# Minibinder substitutions against bacterial transcription elongation factor GreA

Target sequence: MTKNGMDKIEEELNQLIKVEREELKTVIAEARELGDLKENAEYHAAKEKQSIMEGRIAQLQGIVASSEVVDPSQVESDKVVFGATVTILNVETDESTTYQIVGEPESDINQGKISYNSPLGKALIGKEEGDEVIVKAPKGDIEYEVEEIEYK

Starting binder: RNYDMFGVEEKDALAFYEKYKRTRADEMLKMLDETDDIEEVGLIAALFYMHERFGGNPRPEDDEDLSPDEFWEKYLDLAEIAYKKYERLANQ

Backbone model:
């Protein structure tokens, strides 16, 4: 996990535990006082939300417990390593794309974050600016060139 | 760019991925089989390609137990299946 990714997970975890879990306990207690729990739609809806929320809390706690933290701004490297922000050029189309190499729980294609152990992530690890990267695709191999490597 | 091989624009591929990223592979394959709309076929191929290439987070619900290598191998195979249909339609 990057430091920023871990900070966001810990922030969500704090909000869930200290705010939302406590609020939901109150909602459940108030719904319970309305009478017949078997027919109480508010109680059953709140219990379902509780189950989903407790599942999310357990998931985030697992990530925090099992993850090593890397701060990309402290990395000094000429090569792509974990946490690098890499700009690659498709040599056929002349179009560039920028990705950050992160841990799987932090990956998000809409934010340009790819997992270090994905095919593209693996292909980029160890490369330097100007290096060729060839990646398999359904149509055939795609050739990229590493244009820029940043640690921020 | 990476989505030109599927005949779709990045904006549309990302929107489609966001909508269907948790959808089971068997349901996506059913959609692929039931459509002759070349754009929809291209979007399905791009979705499989995104799962293979960029991380699978979140994964389709049925694939959470796969190892990283198994997940990416599965979705490369699925992307090839969908791309072959795209290619057939494009050559008509």
């Amino acid at each position: 996990m990057t430091k920023n990714g871990m900070d966001k997970i810990e922030e969500e975890l704090n909000q869930l535990i200290k705010v939302e879990r406590e609020e939901l306990k109150t909602v459940i207690a108030e719904a319970r006082e309305l009478g017949d729990l078997k027919e109480n739609a508010e109680y059953h809806a709140a219990k379902e939300k509780q189950s989903i929320m407790e599942g999310r809390i357990a998931q985030l706690q697992g990530i925090v417990a099992s993850s090593e933290v890397v701060d990309p701004s402290q990395v000094e490297s000429d090569k792509v390593v974990f946490g690098a922000t890499v700009t690659i050029l498709n040599v056929e189309t002349d179009e560039s794309t920028t990705y950050q190499i992160v841990g799987e729980p932090e990956s998000d294609i809409n934010q340009g974050k790819i997992s270090y152990n994905s095919p593209l992530g693996k292909a980029l690890i160890g490369k330097e600016e100007g290096d060729e990267v060839i990646v398999k695709a359904p149509k055939g191999d795609i050739e990229y060139e590493v244009e820029e490597i940043e640690y921020k | 760019r990476n989505y030109d091989m599927f005949g779709v624009e990045e904006k549309d591929a990302l929107a489609f991925y966001e909508k269907y990223k948790r959808t089971r592979a068997d349901e996506m394959l059913k959609m692929l089989d039931e459509t002759d709309d070349i754009e929809e076929v291209g979007l399905i191929a791009a979705l499989f390609y995104m799962h293979e290439r960029f991380g699978g987070n979140p994964r389709p619900e049925d694939d959470e137990d796969l190892s990283p290598d198994e997940f990416w191998e599965k979705y490369l195979d699925l992307a090839e299946i969908a791309y072959k249909k795209y290619e057939r339609l494009a050559n008509q």

All structures and binding outcomes here come from computed models of the complex, and none is measured.

## Around target Pro119, Ile109 and Pro105

Trp72→Ala/Ala90→Lys leaves computed binding about level with the starting binder, which remains the baseline. In binder helix 4, Trp72 lies across target Asn117, Ser118 and Pro119, whereas alanine reaches only Pro119. Position 90 makes no lasting contact with the target as either residue. Despite its broad footprint, the indole ring appears to contribute little.

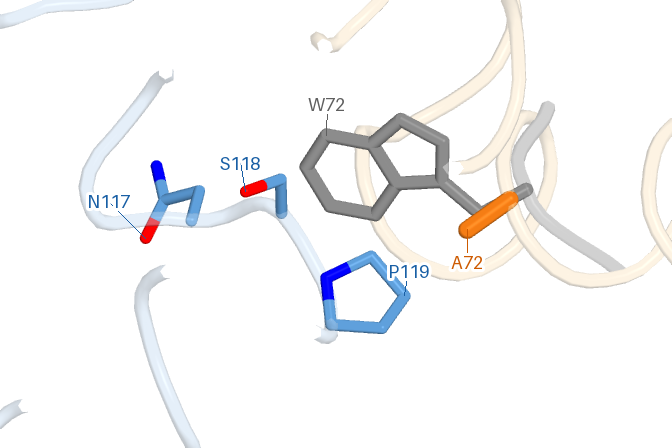
Binder Trp72→Ala beside target Asn117, Ser118 and Pro119, with the old side chain gray, the new one orange and target residues blue. These views use one predicted model apiece and draw its polar contacts as dashes; the discussion ignores those that don't recur across predictions.

Tyr3→Phe/Leu14→Ala is predicted to bind far worse than the baseline. Tyr3, in the binder's N-terminal loop, only grazes target Ile109, and Leu14 in helix 1 grazes Ile109 and Asn110. The mutant cannot be placed reliably on the target, so its contacts are unknown. Such light original contacts do not explain so large a drop.

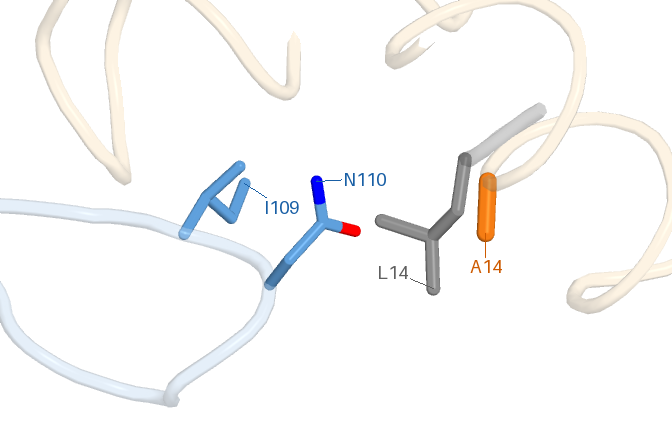
Binder Leu14→Ala, overlaid on the baseline pose, near target Ile109 and Asn110.

With Asn57→Leu/Trp72→Asn, computed binding goes down. Asn57, in the binder loop after helix 3, hydrogen-bonds to the backbone of target Glu104, Pro105 and Ser107. Leucine brings a branched hydrocarbon to this polar site, while asparagine at 72 replaces the ring lying against target Asn117 to Pro119 with a small amide. Either could be a poor match, but the modelled complex is too uncertain to show which.

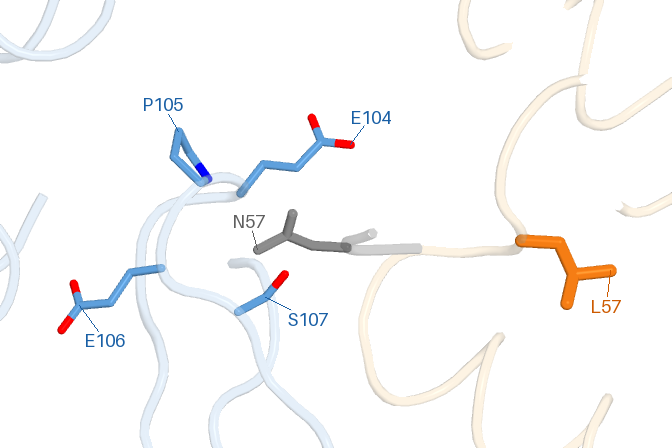
Binder Asn57→Leu, overlaid on the baseline pose, beside target Glu104, Pro105, Glu106 and Ser107.

## Helix 3 and the salt bridges

Glu52→Gly/Arg53→Met outperforms the baseline in silico by a wide margin, and both substitutions are carried forward. In binder helix 3, Arg53 rests against target Leu120. Methionine contacts Pro119 and Val135 as well, and its backbone hydrogen-bonds to that of Leu120. An uncharged, flexible side chain plausibly suits this hydrophobic patch better than arginine does. Position 52 only skims Pro119 before and after, although removing its charge may also matter. Elsewhere, binder Leu14 settles against target Asn110, binder Tyr49 bonds to the backbone of target Lys136, and binder Glu18 approaches the like-charged target Asp108.

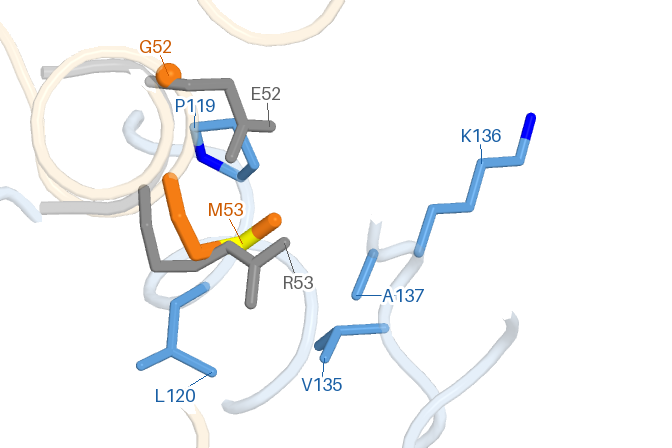
Binder Glu52→Gly/Arg53→Met with target Pro119, Leu120, Val135, Lys136 and Ala137.

Arg1→Val/Met53→Ala is expected to reduce affinity relative to this new baseline. Alanine hardly reaches target Pro119 and Leu120 and loses Val135, which suggests that the patch needs nonpolar bulk. At the binder's N-terminus, valine gives up Arg1's salt bridge to target Glu95 and makes a backbone hydrogen bond to target Tyr99. Binder Asn2 also loses its bond to target Tyr144, so the decline cannot be assigned to position 53 alone.

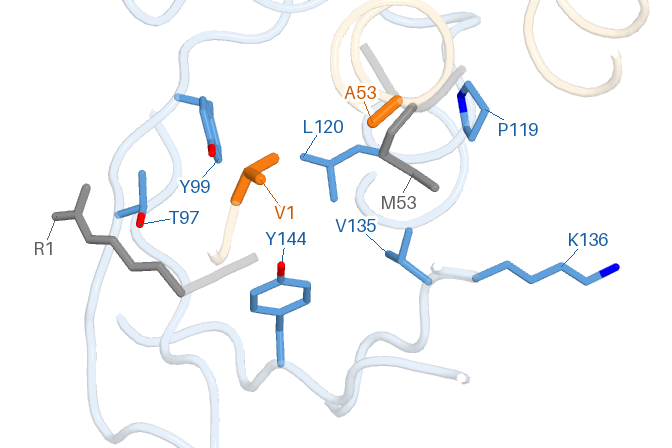
Binder Arg1→Val/Met53→Ala with target residues including Tyr99, Pro119, Leu120, Val135 and Tyr144.

Computed binding falls steeply for Arg59→Glu/Asp69→Gly. In the baseline, binder loop residue Arg59 forms a salt bridge with target Glu104, and Asp69 in helix 4 forms one with target Lys122. Neither replacement keeps hold of the target, and binder Asn57 loses its bonds to the backbone of Glu104 and Pro105. Lost charge pairing is the likely cause, though the share of each bridge is unresolved.

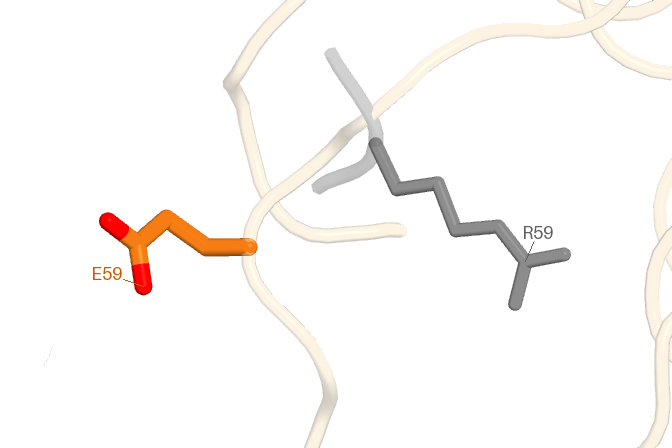
Binder Arg59→Glu, with the baseline binder overlaid on the mutant's pose and no target residue close enough to draw.

Met53→Phe/Gly56→Tyr makes no appreciable difference to predicted binding, and the baseline stands. Phenylalanine reproduces methionine's contacts with target Pro119, Leu120 and Val135, so the patch seems to accept an aromatic ring too. In the adjoining binder loop, Gly56 just brushes target Glu104, while tyrosine spreads over target Ser107, Asp108, Ile109 and Ile114. New backbone hydrogen bonds form nearby, but binder Phe54 leaves Ile109 and binder Leu14 leaves target Asn110, perhaps cancelling the gains.

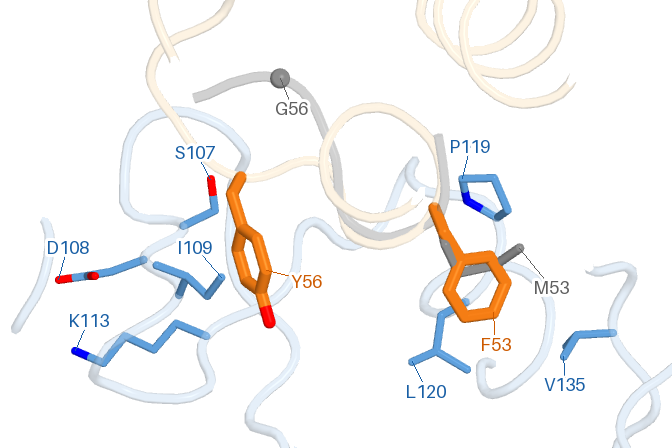
Binder Met53→Phe/Gly56→Tyr with target residues including Ser107, Asp108, Ile109, Pro119, Leu120 and Val135.

## The binder loops and target Pro138

Arg1→Ser/Asn57→His is predicted to boost binding and becomes the baseline. Serine keeps the backbone hydrogen bond to target Glu95 but lacks the salt bridge. Histidine stays against target Pro105 without asparagine's hydrogen bonds to the target backbone. Since contacts are only lost, they do not account for the improvement, but they do suggest that these particular polar interactions are dispensable.

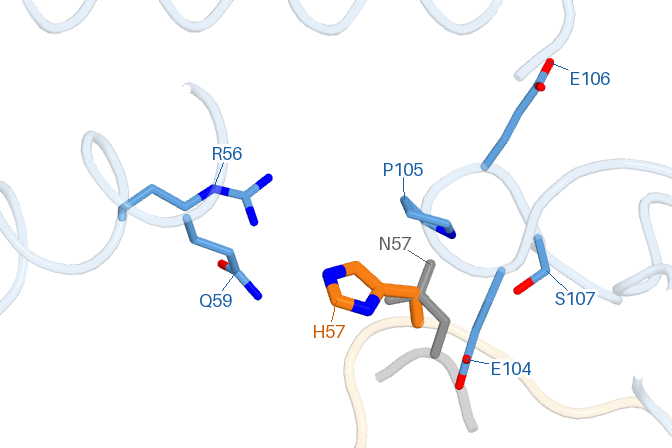
Binder Asn57→His among target Arg56, Gln59 and Glu104 to Ser107.

Phe6→Ser/Arg59→Gly underperforms that baseline in silico. Phe6, in the binder's N-terminal loop, leans on target Pro138, a typical pairing of aromatic and proline rings that serine does not maintain. Glycine at 59 removes the salt bridge to target Glu104. Binder Met5 shifts from target Lys139 to Pro138, and binder His57 gains a bond to the Glu104 backbone, apparently without making up the loss. Either substitution could be responsible.

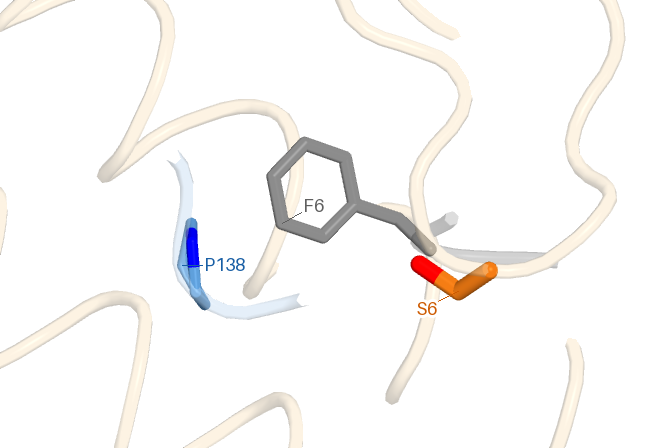
Binder Phe6→Ser next to target Pro138.

Met5→Ile/Ala79→Ile is expected to reduce affinity sharply. Binder Met5 extends along target Ala137 and Lys139, whereas the shorter, branched isoleucine merely brushes Pro138. In helix 4, Ile79 contacts Pro138 more fully than alanine does, yet binder Tyr49 loses its packing against Ala137 and Pro138, and binder Met50 comes off target Ile109. Lost reach at 5, crowding at 79, or both may disturb the fit around this target loop.

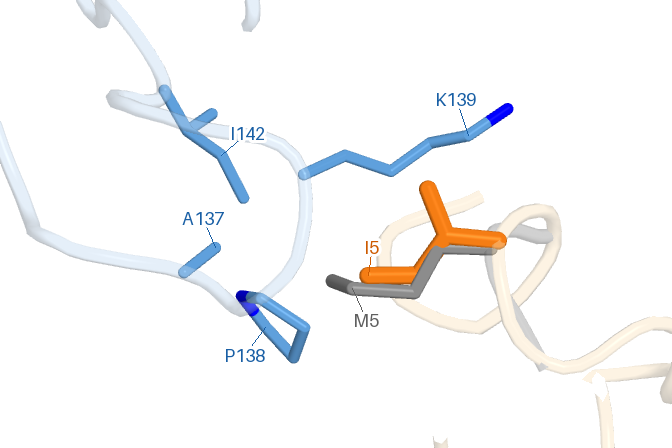
Binder Met5→Ile with target Ala137, Pro138, Lys139 and Ile142.

For His57→Pro/Trp72→Ser, computed binding is essentially unchanged, and neither substitution is kept. Proline sits against target Glu104 as well as histidine's partner Pro105, so position 57 appears to manage without a hydrogen-bonding side chain. Serine at 72 retains only target Pro119, as alanine does, while binder Pro68 picks up the contact with target Asn117.

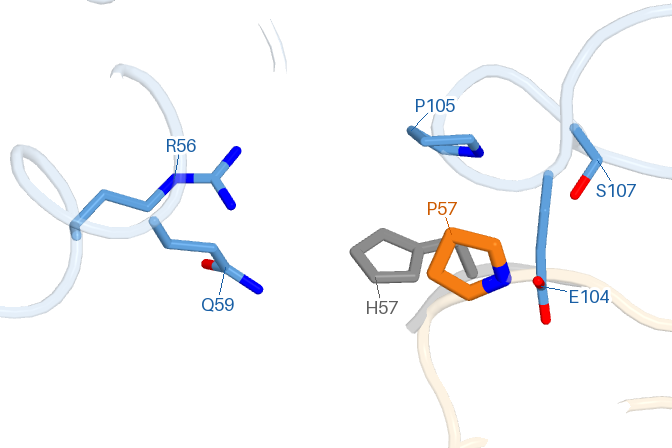
Binder His57→Pro near target Arg56, Gln59, Glu104, Pro105 and Ser107.

Tyr49→Asn/Arg59→Ile is predicted to diminish binding greatly. Tyr49 in binder helix 3 covers target Ala137 and Pro138 in the baseline. The mutant docks differently, with Asn49 hydrogen-bonding to the backbone of target Ile109 and Ser115, and Ile59 offering nothing in place of the salt bridge to target Glu104. Removing an aromatic contact and a charge pair together probably leaves too little to hold the original orientation.

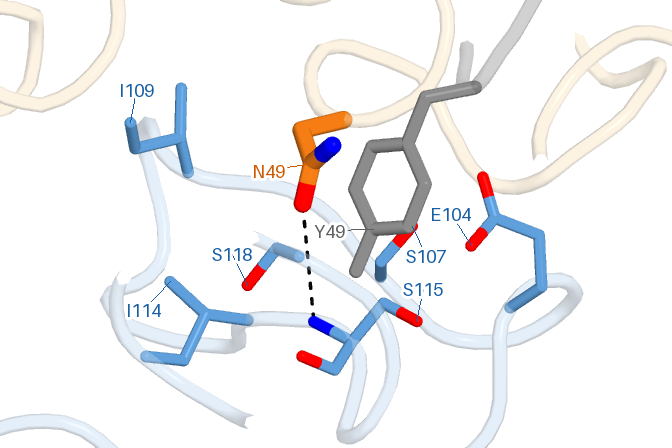
Binder Tyr49→Asn, with the baseline binder overlaid on the mutant's pose, near target residues including Ile109, Ile114 and Ser115.

## Target Ser107, helix 4 and the N-terminus

Gly56→Ser/His57→Gln performs on a par with the baseline in silico and is not adopted. Where glycine only skims the target, serine contacts target Ile109 and hydrogen-bonds to its backbone. Glutamine trades histidine's contact with target Pro105 for hydrogen bonds to Glu104 and Ser107. These extra bonds may bring little because polar groups must give up bonds to water in order to form them.

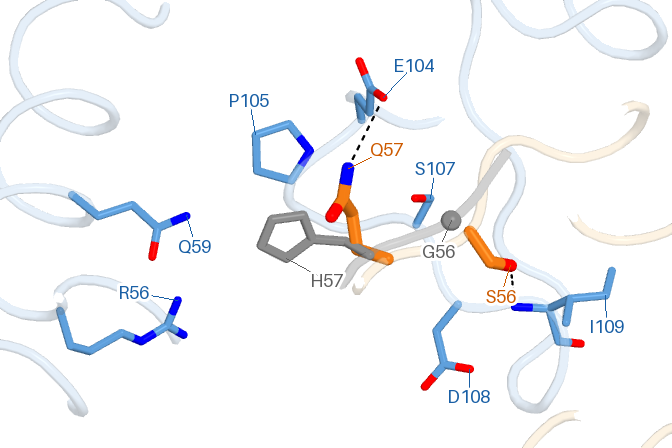
Binder Gly56→Ser/His57→Gln with target residues including Glu104, Pro105, Ser107 and Ile109.

The Gly52→Asn/Glu80→Arg mutant is predicted to bind worse. Asn52 keeps glycine's faint contact with target Pro119 and adds another with Lys136, while position 80 in helix 4 rests on target Pro138 with either charge. Binder Met53 shifts from Pro119 to target Tyr144, and binder His57 loses target Pro105. A side chain at 52 may displace Met53, or arginine may be unwelcome beside a target loop bearing Lys139, but the two effects are not separated.

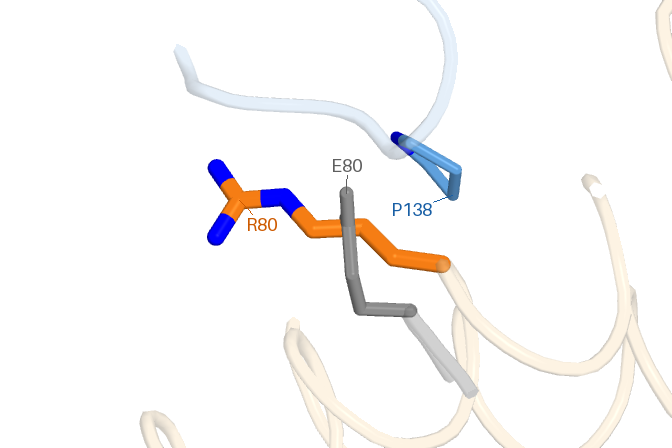
Binder Glu80→Arg beside target Pro138.

Computed binding goes up with Asn2→Pro/Trp72→Ala, and both substitutions are retained. Proline replaces Asn2's hydrogen bonds to target Tyr99 and Tyr144 with light contact to those residues and Thr97. Ala72 keeps only target Pro119, while binder Pro68 takes up target Asn117 and the backbone of binder His57 bonds to target Ser107. Small residues at 72 appear in earlier neutral mutants, so proline may help by stiffening the N-terminal loop, although no mutant tests it alone.

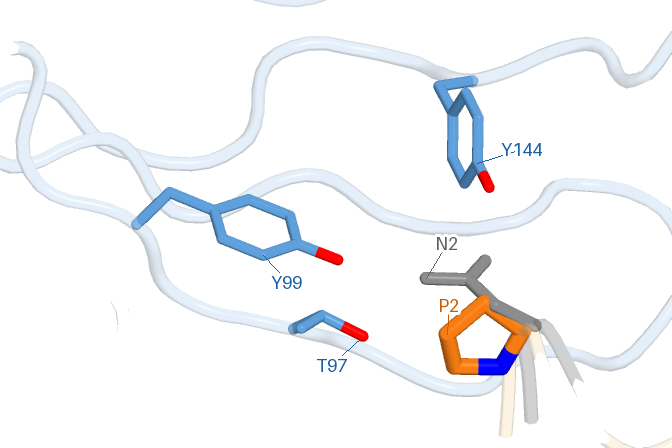
Binder Asn2→Pro with target Thr97, Tyr99 and Tyr144.

## The interface as a whole

The best design of the series carries Arg1→Ser/Asn2→Pro/Glu52→Gly/Arg53→Met/Asn57→His/Trp72→Ala. It is predicted to bind far better than the starting binder, and its interface is modelled with confidence.

Final sequence: SPYDMFGVEEKDALAFYEKYKRTRADEMLKMLDETDDIEEVGLIAALFYMHGMFGGHPRPEDDEDLSPDEFAEKYLDLAEIAYKKYERLANQ

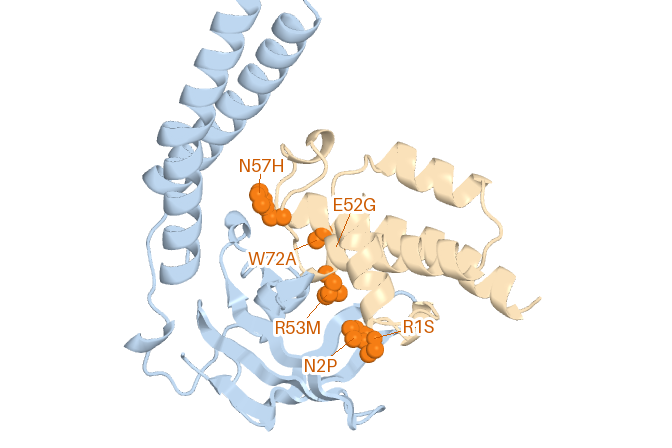
The final complex, with the target pale blue, the binder pale orange and side chains that differ from the start as orange spheres.

Because substitutions come in pairs, the preferences of single positions are inferences. The predictions favor a large nonpolar side chain, methionine or phenylalanine, at binder position 53 against target Pro119, Leu120 and Val135, with glycine beside it at 52. They also favor surrounding target Ala137 to Lys139 with the binder's flexible Met5 and aromatic Phe6, Tyr49 and Tyr83, and covering target Ile109 with binder Leu14, Tyr17 and Phe54. Of these, Tyr17, Phe54 and Tyr83 are supported by contacts alone. The favored charges are a positive residue at 59 for target Glu104 and a negative one at 69 for target Lys122.

Binder position 72 can be small, 56 and 57 accept several side chains, and the N-terminus does well with serine followed by proline. Extra hydrogen bonds alone do not ensure better predicted binding. The models argue against arginine or alanine at 53, against breaking the salt bridges at 59 and 69, and against shortening the nonpolar side chains that meet target Ile109 and the Pro138 loop.